The target is a type II toxin-antitoxin system RelE/ParE family toxin from Acidobacteriota.

Target sequence: MRRLFLLTPEAKSDLEQILLDIAEDSPDTAERLRQEFYEGLQSLGRLPGIGHYHDELLSRKYRFWNFYSYVVAYVWEARPIQVISVVHGARDLAVFFNLRVGQDT

Starting binder: MSEKEYEKQQKKILAMYDREGEKADRKLKRKLAKAKRDGASLDDVTIAFREDEKYLQKKQAKYLAMLEELRKQ

The predicted pose of the binder on its target:
Amino acid sequence: MRRLFLLTPEAKSDLEQILLDIAEDSPDTAERLRQEFYEGLQSLGRLPGIGHYHDELLSRKYRFWNFYSYVVAYVWEARPIQVISVVHGARDLAVFFNLRVGQDT
Amino acid sequence: MSEKEYEKQQKKILAMYDREGEKADRKLKRKLAKAKRDGASLDDVTIAFREDEKYLQKKQAKYLAMLEELRKQ
């Protein structure tokens, strides 16, 4: 079966860190989440338009897709789609936004 | 249903989803622009993204369900 998504090295690192943190409490939960995540990304690859834009974060080359409390950023017109980041919800997006608009630093 | 009609209906559903996303994005932009003008804290910016995330999660679930139902026909 052909994989419909690719993870950049950065996105792969994001996901592995999420899974490692969960595995400290429950290896079984981490493994189930890994499987659900890959299944979700496969579904996203079938219908890349089901993500949404966030113009204040990235250009419209990218879309954002919600999965549990996580947000997946991806190049939505690439085939396979290219996942560039996995972030842990609204706080991480706010931090990212503040870093982006803090161009004086 | 014919493949041509399925593709037409799928395109309609995705266009509706994109319009909802555009509305959400404009609303978020207004909130973030106001926050920037007012010197808002990281917490205020986080609230804006949290509200946007909740709205978009509901819309994503709704439109995924519509697309799945269409696929079964």

All structures and outcomes here come from comparing computed models, not from measurement.

## Step 1

Where does the F49L, L64F variant land relative to the starting design?

Prediction: Below it. On the binder's second helix, Phe49 lies against a hydrophobic patch of target Leu57, Ala90, Leu93, Ala94 and Phe97, while Leu64 meets target Ile50. The variant has no reliable placement. Leucine may underfill the patch, but either swap could be responsible.

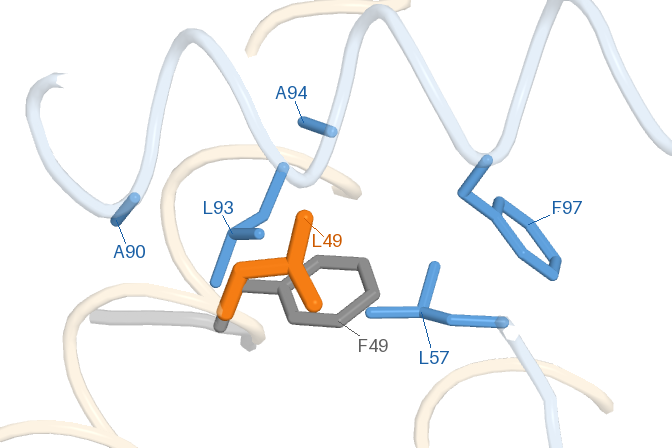
F49L overlaid on the earlier pose near target Leu57, Leu93 and Phe97, with the old side chain gray, the new one orange and target residues blue. Each close-up shows one of several predicted models, with close polar atoms joined by dashes; some don't hold up in repeat predictions, and the text doesn't count them.

## Step 2

Would E22R with L32V make the binder better?

Prediction: Probably not; it looks worse. On the binder's first helix, Glu22 forms a salt bridge with target Arg60, and Leu32 rests on target Glu56 and Phe97. The model cannot place the variant with confidence. Charge repulsion and valine's shorter reach are both plausible causes.

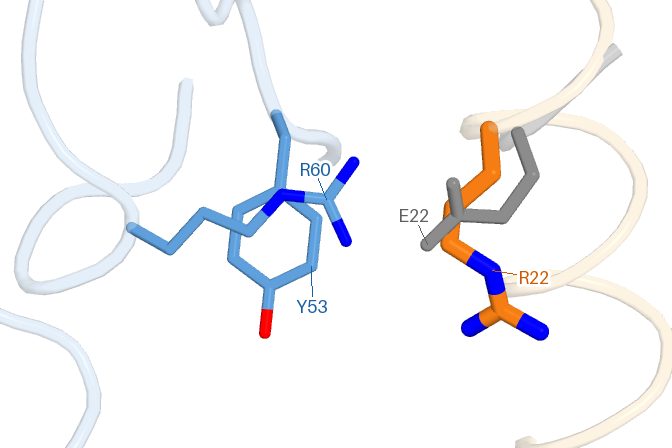
E22R overlaid on the earlier pose near target Tyr53 and Arg60.

## Step 3

For binding to the target, is Q10E an upgrade or a downgrade?

Prediction: A downgrade. Binder Gln10, in the first helix, only grazes target Leu47, yet adding a negative charge leaves the pose uncertain. So faint a contact does not explain the loss.

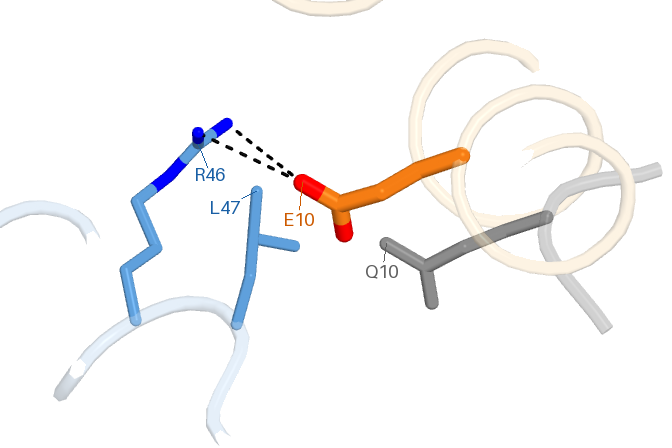
Q10E near target Arg46 and Leu47.

## Step 4

Is K36M a better binder, a worse one or an equivalent?

Prediction: A worse binder. Lys36, in the binder's first helix, brushes target Val101. Methionine would seem to suit that nonpolar neighbor, but no dependable pose emerges, and the contacts offer no reason.

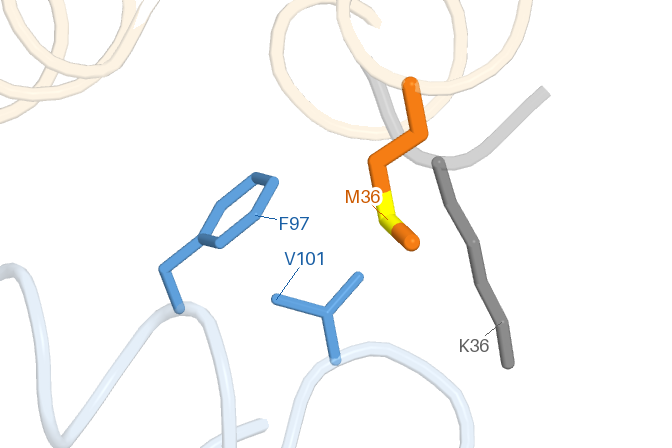
K36M near target Phe97 and Val101.

## Step 5

Does the E53H variant hold the target more tightly?

Prediction: Seemingly yes, by a wide margin. Glu53, in the binder's second helix, hydrogen-bonds to the backbone of target Ala90. Histidine instead nestles against target Asn66 and Ser69, with backbone hydrogen bonds involving Asn66 and Tyr68. Its compact polar ring probably suits this strand and loop by combining packing with hydrogen bonding.

Binder Gln57 gives up its own bond to target Tyr68, while binder Tyr17 and Asp52 gain bonds to target His52 and His54, respectively. E53H enters the working design.

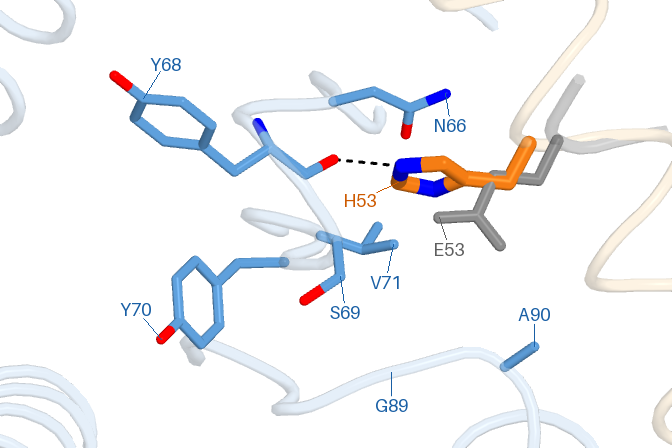
E53H near target Asn66, Tyr68, Ser69 and Ala90.

## Step 6

Where does E22D with Q57M land relative to the working design?

Prediction: Far below it. Binder Asp22 keeps the salt bridge to target Arg60, and Met57 lies against target Asn66 as glutamine does. The losses come elsewhere: binder His53 drops its backbone bond with Asn66, and binder Leu14 and Tyr17 lose packing on target Ile50 and Gly51. Either swap may subtly shift the helices.

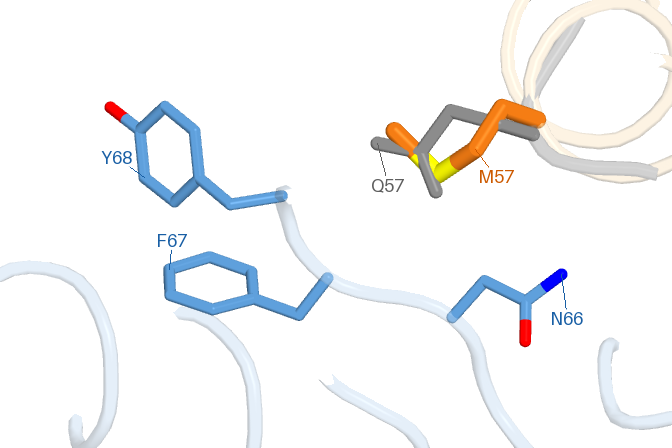
Q57M near target Asn66, Phe67 and Tyr68.

## Step 7

Would R26A with F49Y improve the binder?

Prediction: Probably not; it looks much worse. Arg26, in the binder's first helix, has no lasting target contact, while F49Y adds a hydroxyl to the ring in the hydrophobic patch. The pose becomes unreliable, and the two effects cannot be separated.

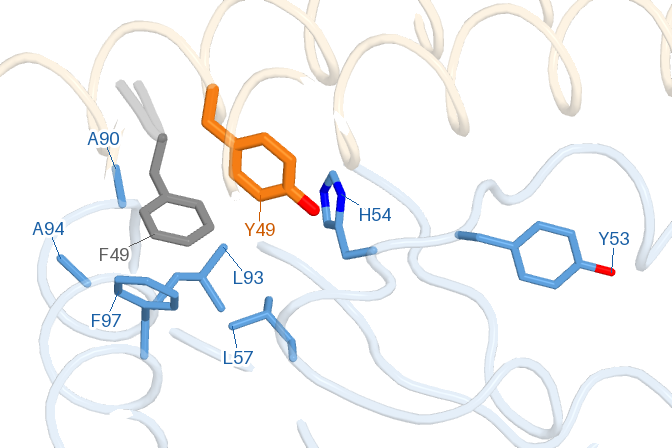
F49Y overlaid on the earlier pose near target His54, Leu57 and Phe97.

## Step 8

For binding, is Q57E with Q60W an upgrade or a downgrade?

Prediction: A large downgrade. Both glutamines, in the binder's second helix, lie against target Asn66, and Gln60 hydrogen-bonds to its backbone. The variant finds no convincing pose. This strand may prefer neutral amides to a charge or a bulky ring.

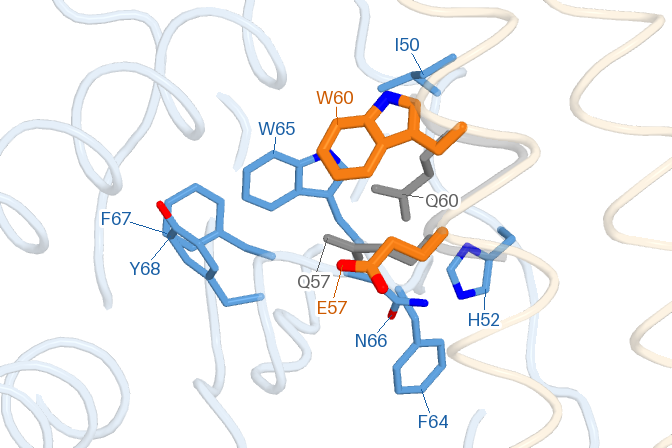
Q57E and Q60W overlaid on the earlier pose near target Trp65, Asn66 and Tyr68.

## Step 9

Is L28I with L32E better, worse or equivalent?

Prediction: A much worse binder. In the first helix, binder Leu28 skims target His54, and Leu32 sits against target Glu56 and Phe97. No trustworthy pose remains. An acid beside another acid and an aromatic ring is the likelier culprit, though neither swap is tested alone.

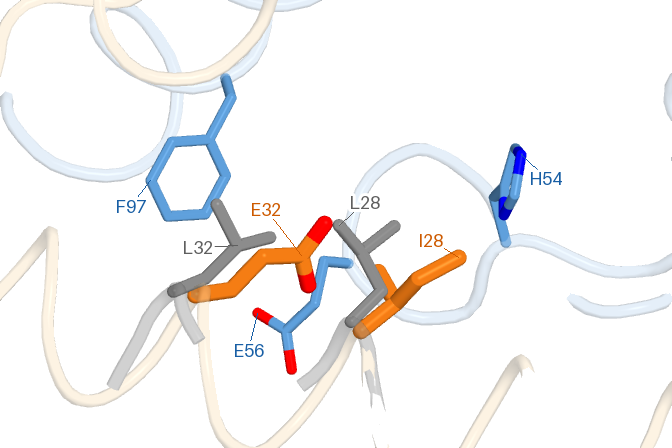
L28I and L32E overlaid on the earlier pose near target His54, Glu56 and Phe97.

## Step 10

Does the E22Q, F49Y variant grip the target more tightly?

Prediction: Seemingly not; its grip loosens greatly. The binder adopts a different pose, with Gln22 against target Ala90 and Tyr49 against target Tyr68, away from the hydrophobic patch. Losing the salt bridge to target Arg60 may help dislodge the original arrangement.

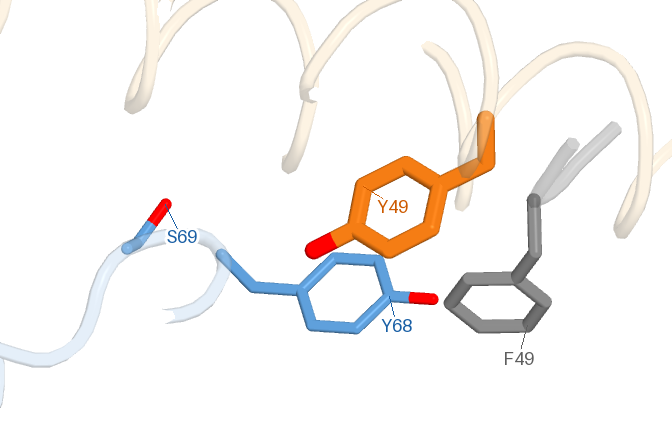
F49Y near target Tyr68 and Ser69, with the old binder overlaid on the new pose.

## Step 11

Where does Y17H with F49Y land relative to the working design?

Prediction: Above it. Binder Tyr49 keeps phenylalanine's hydrophobic contacts, adds packing on target His54 and Glu56, and hydrogen-bonds to Glu56. Binder His17 retains tyrosine's packing and backbone bond at target Ile50, trading contacts with target Gly51 and His52 for a bond to the Gly49 backbone. Binder His53 gains a bond to target Asn66, while binder Asp25 loses its hydrogen bond and packing with target Asp55 and its salt bridge with target Arg60.

Given steps 7 and 10, tyrosine's effect seems to depend on the accompanying swap, and neither change earns sole credit. Both are kept.

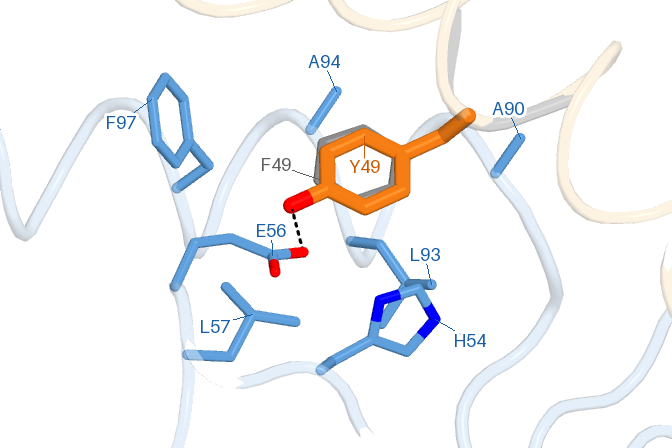
F49Y near target His54, Glu56, Leu57 and Phe97.

## Step 12

Would H53S with Q60Y make the binder better?

Prediction: Probably not; it looks far worse. Binder His53 and Gln60 both pack against and hydrogen-bond to target Asn66, and without them the placement is uncertain. Serine may be too short to replace the ring, and tyrosine too bulky to replace the amide.

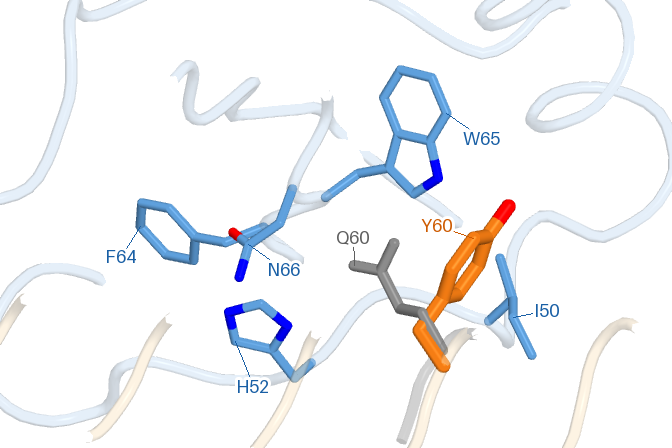
Q60Y overlaid on the earlier pose near target Trp65 and Asn66.

## Step 13

For binding, is D25S with K36L an upgrade or a downgrade?

Prediction: An upgrade. In the first helix, binder Asp25 sits close to the like charges of target Asp55 and Glu56, whereas neutral serine just brushes Asp55. Binder Lys36 by now rests on target Val101, and leucine reaches target Phe97 as well. Binder Leu32 loses contact with Glu56.

Reduced repulsion and added packing may both help, although methionine's result in step 4 suggests that nonpolar character alone is not enough at position 36. Both swaps carry forward.

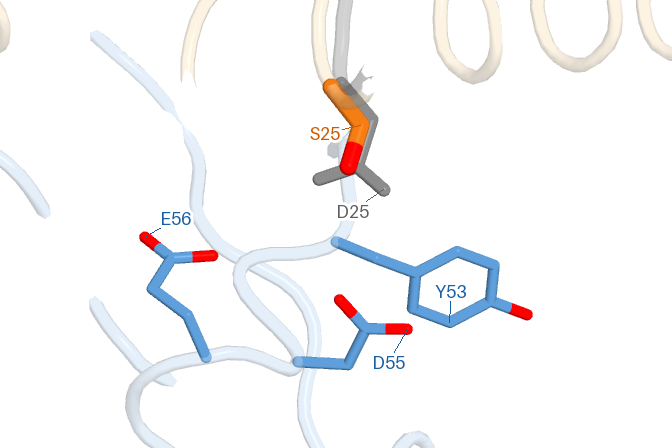
D25S near target Tyr53, Asp55 and Glu56.

## Step 14

Is L28N with T46F better, worse or equivalent?

Prediction: A far worse binder. Binder Leu28 grazes target His54 and Glu56, and asparagine grazes only Glu56. In the second helix, Phe46 adds target Ala90 to threonine's contact with target Arg91.

Some packing appears elsewhere, but binder His17 loses its bond to target Gly49, Lys29 its salt bridge to target Asp55, and Leu36 its contact with target Phe97. The larger ring may nudge the binder out of position.

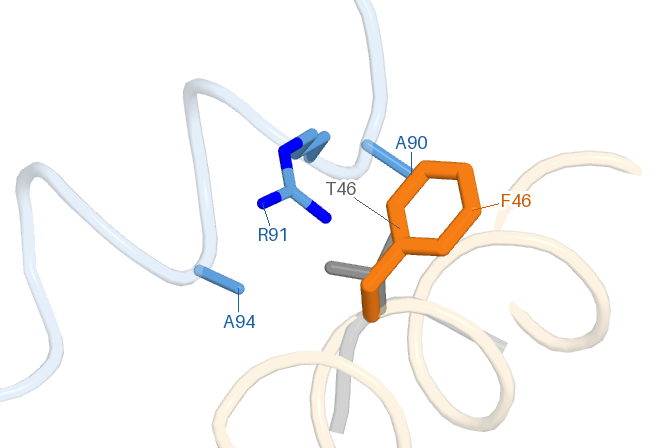
T46F near target Ala90, Arg91 and Ala94.

## Step 15

Does the Q10K, H17F variant hold on more tightly?

Prediction: Seemingly not; its grip weakens sharply, and the pose is unresolved. Binder Gln10 hardly reaches target Leu47, but His17 bonds to the backbone of target Gly49 and Ile50. Phenylalanine's ring cannot make those bonds, though the lysine may also contribute.

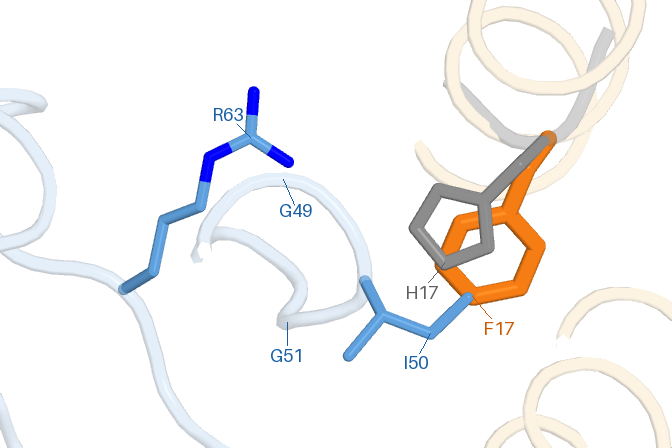
H17F overlaid on the earlier pose near target Gly49, Ile50 and Gly51.

## Step 16

Where does H17I land relative to the working design?

Prediction: Far below it, with no reliable pose. This lone swap shows that binder position 17 matters. Tyrosine and histidine both hydrogen-bond to the target backbone at Ile50, while the side chains of isoleucine and phenylalanine cannot, suggesting that this site needs a polar group as well as packing.

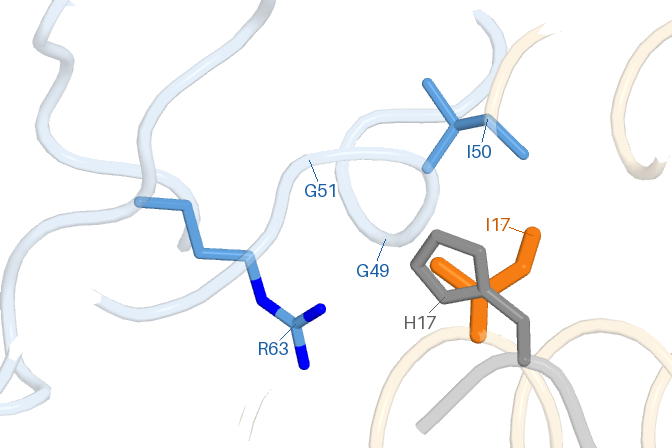
H17I overlaid on the earlier pose near target Gly49, Ile50 and Gly51.

## Step 17

Would L28R with Y49V improve the binder?

Prediction: Probably not; it looks much worse. Binder Arg28 turns leucine's glancing contacts into packing and a hydrogen bond with target His54 and a salt bridge with target Glu56. Val49 stays on the hydrophobic patch but loses tyrosine's reach to target His54, Glu56 and Leu57.

Binder Leu36 and Val45 also leave target Phe97, and binder His17 loses its bond to target Gly49. The new contacts apparently cannot offset these losses.

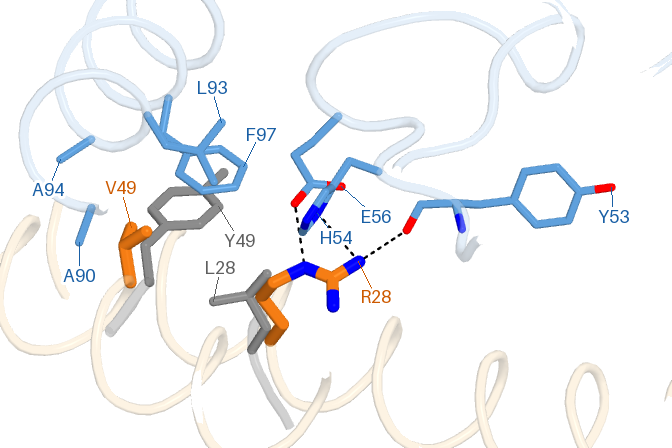
L28R and Y49V near target His54, Glu56, Leu93 and Phe97.

## What the target wants

The best design is that of step 13, carrying Y17H, D25S, K36L, F49Y and E53H. It is predicted to bind far better than the start, with a confidently modelled interface.

Final binder: MSEKEYEKQQKKILAMHDREGEKASRKLKRKLAKALRDGASLDDVTIAYREDHKYLQKKQAKYLAMLEELRKQ

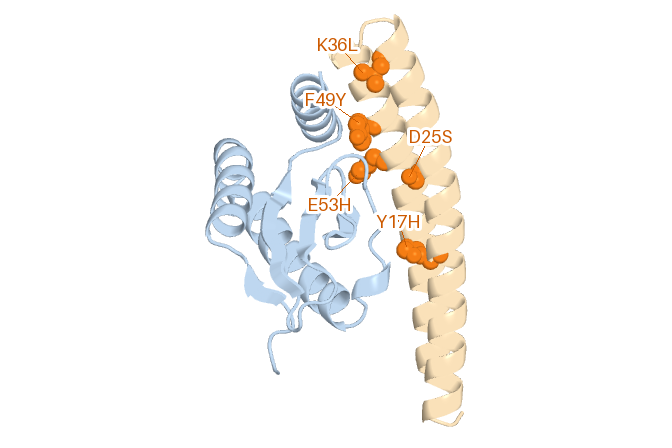
The final complex, with the target pale blue, the binder pale orange and the changed side chains as orange spheres.

The predictions favor an aromatic ring at binder position 49, covering the patch around target Leu57, Leu93 and Phe97. Tyrosine can also bond to target Glu56, though it succeeds only alongside His17. Binder Leu32, Leu36, Leu42 and Val45 extend the nonpolar contact along the target helix from Arg91 to Val101.

Where the target offers backbone, the models prefer side chains that both pack and hydrogen-bond: binder His17 at target Gly49 and Ile50, and binder His53 and Gln60 around target Asn66 and Tyr68. Binder His53 is the clearest single gain. Binder Asp18, Glu22, Lys29 and Asp43 pair with target Arg63, Arg60, Asp55 and Arg91, respectively, while neutral Ser25 sits beside the target's acidic loop.

The predictions disfavor a purely nonpolar side chain at binder position 17. Less certainly, since the evidence comes from paired swaps, they argue against smaller residues at binder positions 49 and 53, bulky rings at 46 and 60, acids at 25 and 32, and replacing Glu22.